A tryptophan sits on a helix of the target, an ABC transporter substrate-binding protein from Comamonadaceae, with polar side chains and a patch of leucines and valines nearby. The binder is a 63-residue miniprotein that lays its third helix across this surface. All structures and outcomes here come from a computer model, so they are plausible predictions that no measurement has confirmed.

Target sequence: MTAHQPSKRQWIKGAAATVGTLAVAPQLWAQGSSAAPVRIGYAIARTGPWAAGAQVSQEPNYLLWAEQVNAAGDLSVKGTKRPIELIGYDDRSETETCVRTYEKLMGSDKVDLILPPWGSGANFAIAPLANRFGYPLLAPTALSRKLIDM

Starting binder sequence: SIYDRLEKLIEEFEMPIDSKMVERAKESGDPNMLFNLMSIIYIEAIITGDKEALKKLLDIIEN

Here is the predicted structure of the unmutated complex.
């Protein structure tokens, strides 16, 4: 039985466990990084009518990006290498659930950054919230401008 | 194309963004995927503090 002790580095290495890292394990930073991970939260449609669109490309791109960053030796945050940790939730294709999830991510979980949900409607709904909590997020009007320019 | 410009930006700033991510967005034909790709580039530039990358992304969005 492996207990929480310095040997959890062995547990993490040997178990290949990606299921919910327990409370912060300092050894995770040491495996290719010298600093705490950048925690990046998002809500996205994993179920419901929008799930097909979100799961074909958007969430796979989030996951691939995180993988590429961490494999490349983490992001350079002005001289400090930090891995990223994605914290995603299913908004069930419901804008109200999406908004509540971003409020949790920013207000309770206090993630370092956020990524957008699927779709312009959800993005417009969470944009004022991101501004209120001081989280940078690309404005959803950028999508509208590109549609016009196409 | 806008995707060609985004790929050039990714290459210029050596962003760890796999070409598959760009291909997925481009082949989807979905404006949501374009916005998603731009958002990843944006957040990466924010994390690294690369003001020139941010400026170039904004230029691509607006022009």
């Amino acid at each position: 039985m492996t207990a929480h002790q310095p040997s959890k580095r062995q547990w993490i290495k040997g178990a290949a466990a990606t299921v919910g890292t327990l409370a912060v394990a300092p050894q995770l930073w040491a495996q290719g990084s010298s600093a705490a991970p950048v925690r990046i939260g998002y809500a996205i449609a994993r179920t419901g009518p929008w799930a097909a669109g979100a799961q074909v490309s958007q969430e796979p791109n989030y996951l691939l990006w995180a993988e590429q960053v961490n494999a490349a030796g983490d992001l350079s945050v002005k001289g400090t290498k930090r891995p990223i940790e994605l914290i995603g939730y299913d908004d069930r294709s419901e804008t109200e659930t999406c908004v509540r999830t971003y409020e949790k991510l920013m207000g309770s979980d206090k993630v370092d950054l956020i990524l957008p949900p699927w779709g312009s409607g959800a993005n417009f709904a969470i944009a004022p919230l991101a501004n209120r909590f001081g989280y940078p997020l690309l404005a959803p009007t950028a999508l509208s401008r590109k549609l016009i320019d196409m | 194309s806008i995707y060609d410009r985004l790929e050039k930006l990714i290459e210029e700033f050596e962003m760890p963004i796999d070409s598959k991510m760009v291909e997925r967005a481009k082949e989807s034909g979905d404006p949501n995927m374009l916005f998603n790709l731009m958002s990843i580039i944006y957040i990466e530039a924010i994390i690294t503090g690369d003001k020139e990358a941010l400026k170039k992304l904004l230029d691509i969005i607006e022009n």

Every substitution is made in the reference, the best binder so far, beginning with the starting design.

## Trial 1: Positions 42 and 61

Binder Tyr42 lies against target Pro136, Leu137 and Leu138, and binder Ile61 against Leu138 and Ala142. What does Tyr42→Lys/Ile61→Tyr do?

Result: The pair is predicted to be damaging. Tyr61 adds hydrogen bonds to the target backbone, but Lys42 retains only Leu138. Lost ring packing may outweigh the new bonds.

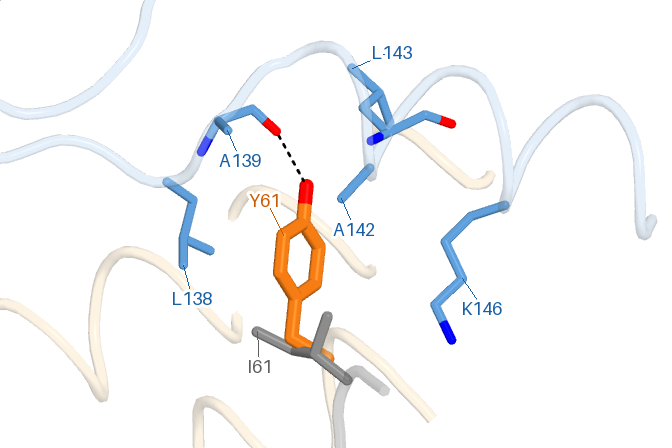
Ile61→Tyr near target Leu138, Ala139 and Leu143, with the old side chain gray, the new one orange and the target blue. Only one of the repeated predictions is pictured each time, with dashes for its possible hydrogen bonds; the discussion ignores those that don't recur across predictions.

## Trial 2: Positions 35 and 36

On binder helix 3, Phe35 contacts target residues including Pro116, Asn123 and Leu138, while Asn36 hydrogen-bonds to target Tyr62. How does Phe35→Tyr/Asn36→Ser fare?

Result: A predicted gain makes this the reference. Tyr35 hydrogen-bonds to target Asn123 and the Leu138 backbone, and Ser36 to target Asn61 and the Ser57 backbone. Either hydroxyl, or both, may help by satisfying polar groups in the interface.

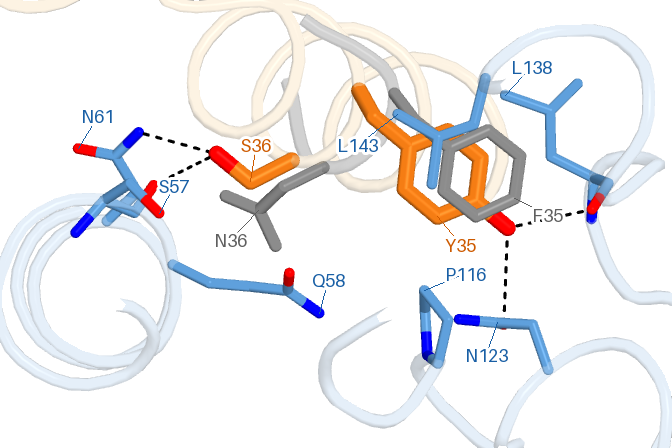
Phe35→Tyr/Asn36→Ser with target Ser57, Asn61, Asn123 and Leu138.

## Trial 3: Positions 2 and 47

Binder Ile2 grazes target Lys146, and binder Ile47 nestles among target Val38, Leu75 and Leu113. What follows from Ile2→Leu/Ile47→Phe?

Result: The predicted loss is large. Leu2 has no lasting contact, and Phe47 trades target Val38 for Val77. The ring probably fits this hydrophobic patch poorly.

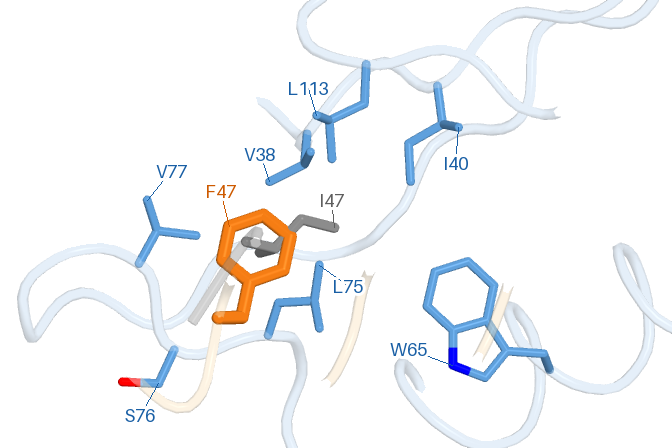
Ile47→Phe among target Val38, Leu75, Val77 and Leu113.

## Trial 4: Positions 21 and 36

Met21, on binder helix 2, touches target Asn61 and Leu64, and binder Ser36 bonds to Ser57 and Asn61. How does Met21→Phe/Ser36→Leu compare?

Result: It is computed to be strongly unfavorable. Phe21 loses Leu64, and Leu36 rests on target Gln58, Asn61 and Tyr62 without hydrogen bonds. Covering polar groups while leaving them unpaired is a likely cost.

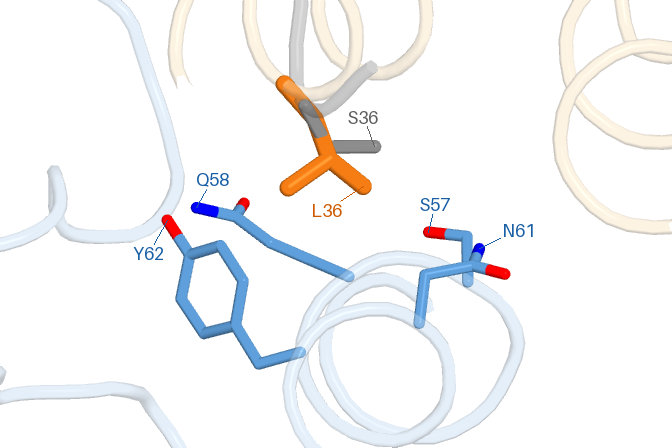
Ser36→Leu beside target Ser57, Gln58, Asn61 and Tyr62.

## Trial 5: Positions 21 and 44

Binder Glu44 hydrogen-bonds to the target's helix tryptophan, Trp65, while binder Met21 meets Asn61 and Leu64. What happens with Met21→Val/Glu44→Phe?

Result: A loss is predicted. Val21 keeps both neighbors, and Phe44 still touches Trp65 but cannot accept its hydrogen bond. That may matter, although binder Tyr35 and Ser36 also lose a bond each.

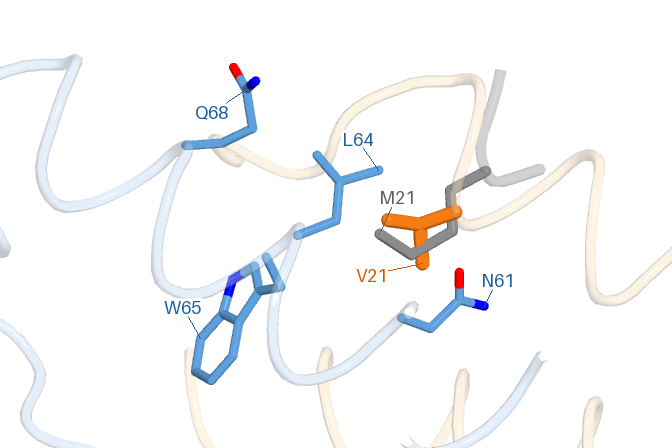
Met21→Val near target Asn61, Leu64 and Trp65.

## Trial 6: Positions 18 and 42

Binder Asp18 bonds from a loop to target Gln68, and binder Tyr42 covers target Pro136 through Leu138. Does Asp18→Glu/Tyr42→Phe make a difference?

Result: The pair is predicted to be tolerated, and the reference stays. Glu18 still bonds to Gln68, and Phe42 preserves the packing, suggesting that this tyrosine's hydroxyl is dispensable.

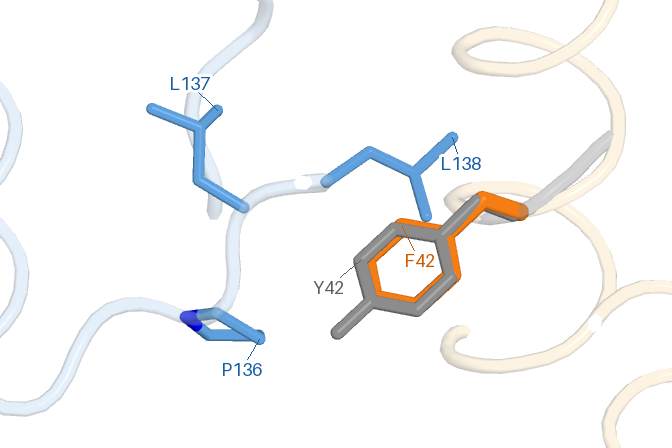
Tyr42→Phe against target Pro136, Leu137 and Leu138.

## Trial 7: Positions 29 and 35

Binder Gly29 has no stable target partner, whereas binder Tyr35 both packs and hydrogen-bonds around target Asn123. What does Gly29→Ile/Tyr35→Glu bring?

Result: The change is computed to be unfavorable. Ile29 finds no partner either, and Glu35 touches only target Leu143. Removing the ring and its bonds is the likelier cause.

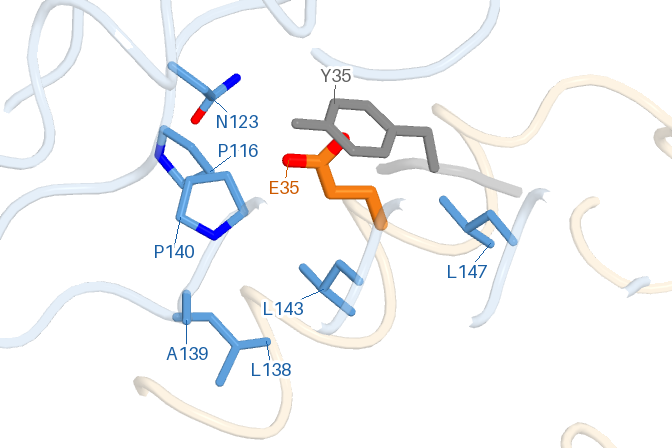
Tyr35→Glu with target Pro116, Asn123, Leu138 and Leu143.

## Trial 8: Position 21

Binder Met21 spans target Asn61 and Leu64. What does Met21→Phe do alone?

Result: It is predicted to be damaging. The Leu64 contact disappears, as do bonds from binder Tyr35 and Ser36, perhaps because the rigid ring shifts the binder. The larger loss in trial 4 suggests that Leu36 carries its own cost.

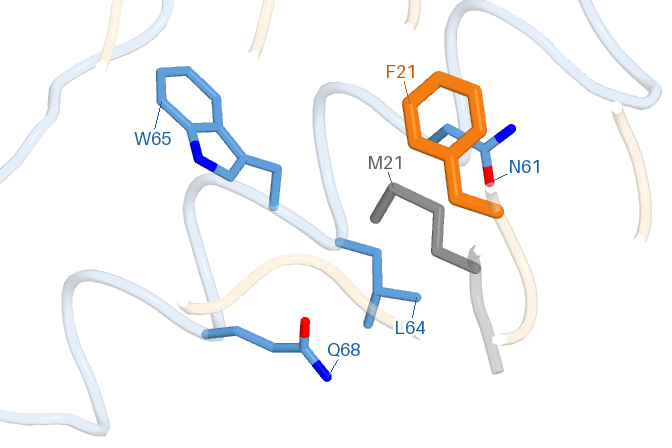
Met21→Phe beside target Asn61 and Leu64.

## Trial 9: Position 42

The ring of binder Tyr42 rests along target Pro136, Leu137 and Leu138. How does Tyr42→Asp fare?

Result: This is a large predicted loss. Like lysine earlier, aspartate reaches only Leu138. Since phenylalanine is tolerated, this nonpolar stretch appears to prefer a ring to a charge.

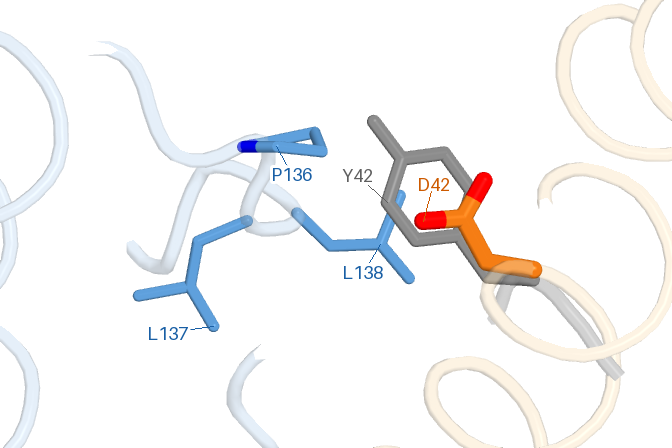
Tyr42→Asp facing target Pro136, Leu137 and Leu138.

## Trial 10: Positions 36 and 40

Binder Ser36 bonds to target Ser57 and Asn61, and binder Ile40 contacts target Asn61, Tyr62 and Trp65. What comes of Ser36→Ile/Ile40→Met?

Result: Together they are predicted to be very damaging. Met40 keeps the same partners, while Ile36 meets target Gln58, Tyr62 and Pro116 without hydrogen bonding. As with leucine, extra packing seems a poor exchange for serine's bonds.

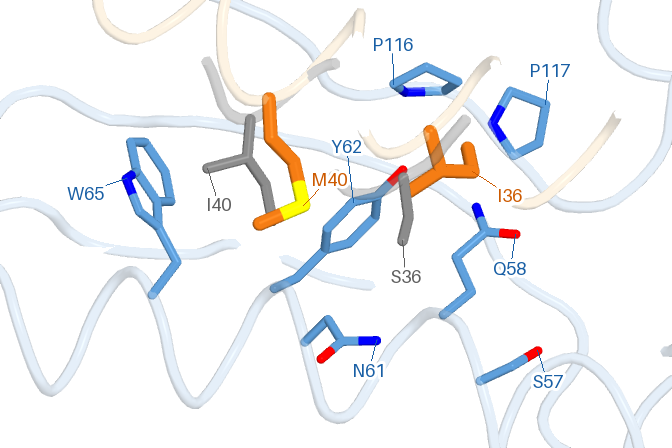
Ser36→Ile/Ile40→Met among target Gln58, Asn61, Tyr62 and Trp65.

## Trial 11: Position 47

Binder Ile47 sits against target Val38, Leu75 and Leu113. What is the effect of Ile47→Met?

Result: It is computed to be highly unfavorable. Met47 keeps those neighbors and adds target Val77, so local contacts do not explain it. Binder Ser36 loses its hydrogen bonds, hinting that the longer side chain displaces the helix.

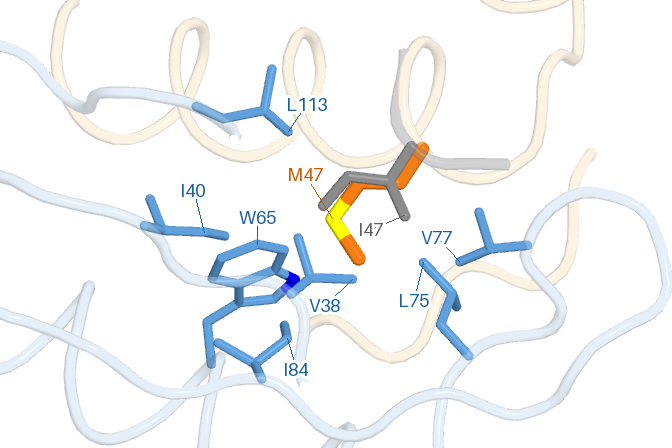
Ile47→Met with target Val38, Leu75, Val77 and Leu113.

## Trial 12: Positions 36 and 37

Binder Ser36 links target Ser57 and Asn61, while binder Leu37 makes no consistent contact. How does Ser36→Asn/Leu37→Phe compare?

Result: The outcome is a predicted loss. Asn36 bonds to target Gln58 instead, and Phe37 stays unengaged. This suggests that serine contributes to the gain in trial 2, though Phe37 may have an indirect effect.

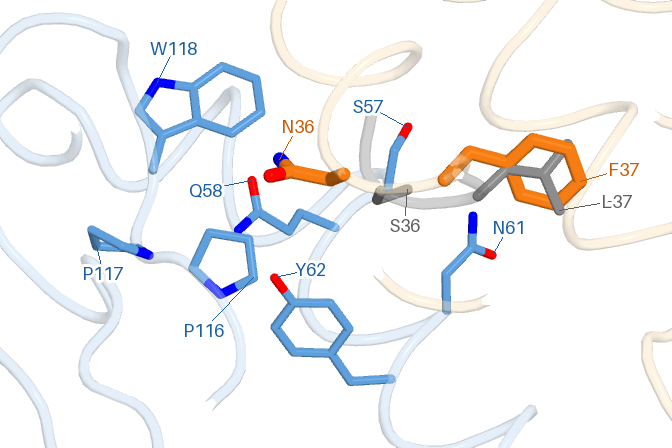
Ser36→Asn/Leu37→Phe near target Ser57, Gln58 and Asn61.

## Trial 13: Positions 18 and 40

Binder Asp18 bonds to target Gln68, and binder Ile40 touches target Asn61, Tyr62 and Trp65. What about Asp18→Ser/Ile40→Val?

Result: Little change is predicted, and the reference is kept. Ser18 preserves the bonding, and Val40 gives up only Asn61. Contact with the two aromatic residues may be enough.

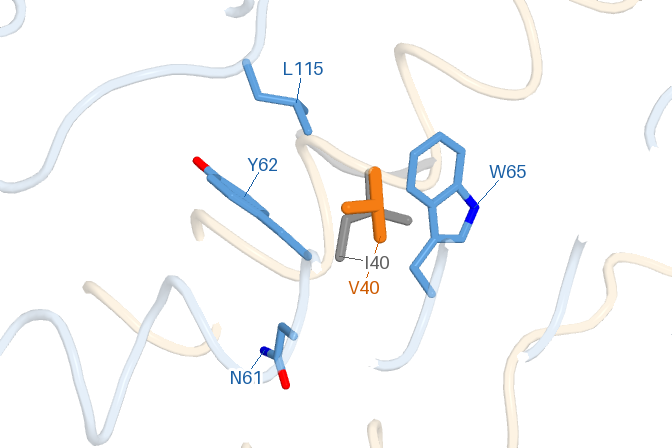
Ile40→Val beside target Asn61, Tyr62 and Trp65.

## Trial 14: Position 16

Pro16, in a binder loop, leans on target Val69. What does Pro16→Asp do?

Result: The substitution is predicted to be tolerated but is not carried forward. Asp16 still touches Val69, so the proline ring seems unnecessary.

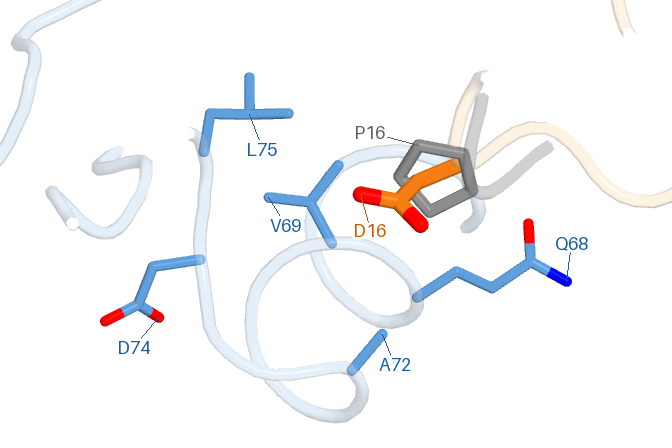
Pro16→Asp near target Gln68, Val69 and Ala72.

## Trial 15: Positions 30 and 62

Binder Asp30 only brushes target Ser57, and binder Glu62 has no regular partner. What follows from Asp30→Ala/Glu62→Asp?

Result: The pair is computed to be unfavorable. Ala30 has no lasting contact, Asp62 meets target Arg145, and binder Ser36 loses its bond to Ser57. These contacts leave the cause unclear.

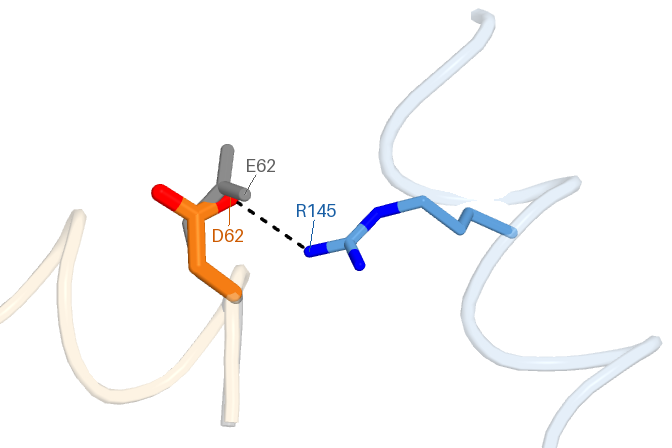
Glu62→Asp with target Arg145.

## Trial 16: Position 16

Binder Pro16 still contacts only target Val69. How does Pro16→Ile fare?

Result: It is predicted to be advantageous and joins the reference. Ile16 reaches target Gln68, Val69 and Ala72. The branched hydrophobic side chain probably covers more of this helix than proline or aspartate can.

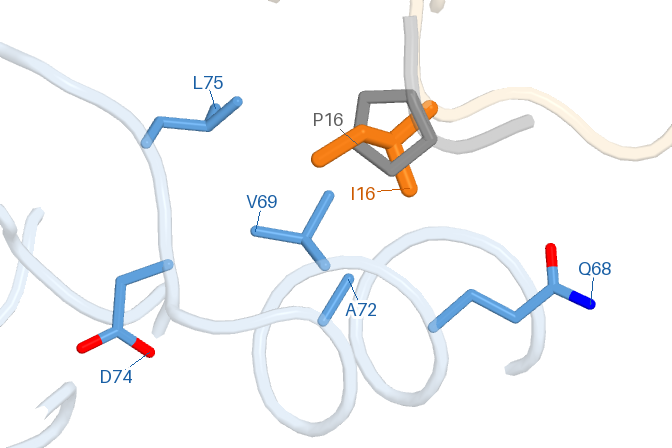
Pro16→Ile against target Gln68, Val69 and Ala72.

## Trial 17: Position 44

Binder Glu44 accepts a hydrogen bond from target Trp65 and touches target Leu75. What happens with Glu44→Lys?

Result: A large loss is predicted. Lys44 touches both residues but lacks the bond, as phenylalanine does in trial 5. The tryptophan's ring NH likely needs an acceptor, and the reversed charge may add to the cost.

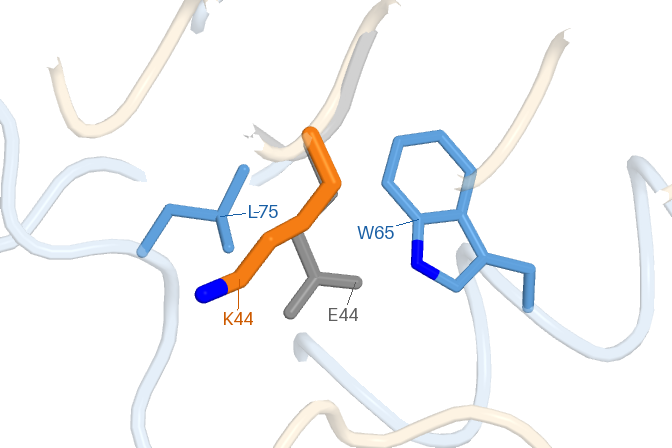
Glu44→Lys beside target Trp65 and Leu75.

## Trial 18: Positions 8 and 32

Binder Lys8 has no persistent target contact, and binder Asn32 rests on target Trp118. What does Lys8→Arg/Asn32→Glu change?

Result: The pair is computed to be neutral, so the reference stands. Arg8 remains unengaged and Glu32 keeps the Trp118 contact, which probably explains the similar outcome.

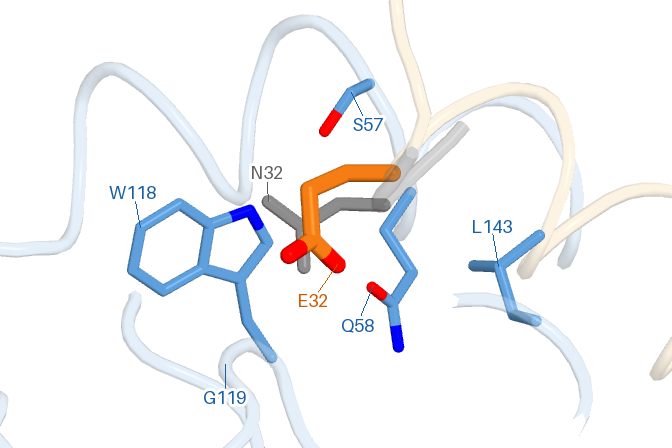
Asn32→Glu near target Trp118 and Gly119.

## What the target wants

The best design carries Pro16→Ile/Phe35→Tyr/Asn36→Ser, a large predicted gain over the start, and its interface is modelled with confidence.

Final binder sequence: SIYDRLEKLIEEFEMIIDSKMVERAKESGDPNMLYSLMSIIYIEAIITGDKEALKKLLDIIEN

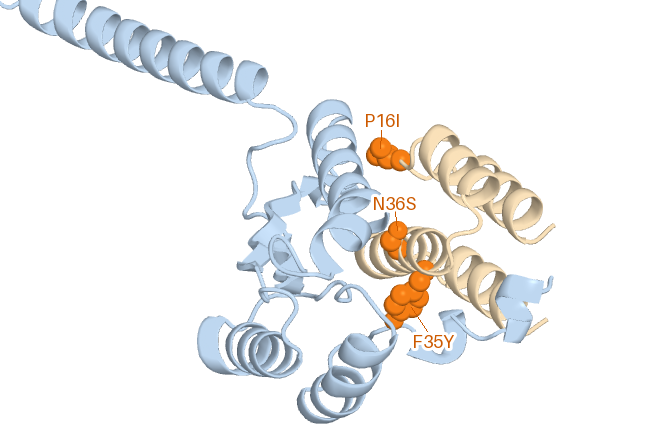
The final complex, with the target pale blue, the binder pale orange and the side chains from Pro16→Ile/Phe35→Tyr/Asn36→Ser as orange spheres.

The predictions favor an interface carried by binder helix 3. Its polar anchors are tyrosine at 35 for target Asn123 and the Leu138 backbone, a small serine at 36 for target Ser57 and Asn61, and glutamate at 44 for target Trp65. Its nonpolar anchors are an aromatic ring at 42, over target Pro136 through Leu138, and isoleucine at 47, among target Val38, Leu75 and Leu113. Outside that helix, the favored binder residues are isoleucine at 16 and methionine at 21, while positions 18, 32 and 40 appear to accept modest changes.

The same predictions argue against charge at binder position 42, bulky hydrophobic residues at 36, longer or larger side chains at 47, phenylalanine at 21, and giving up the ring at 35 or the hydrogen-bond acceptor at 44.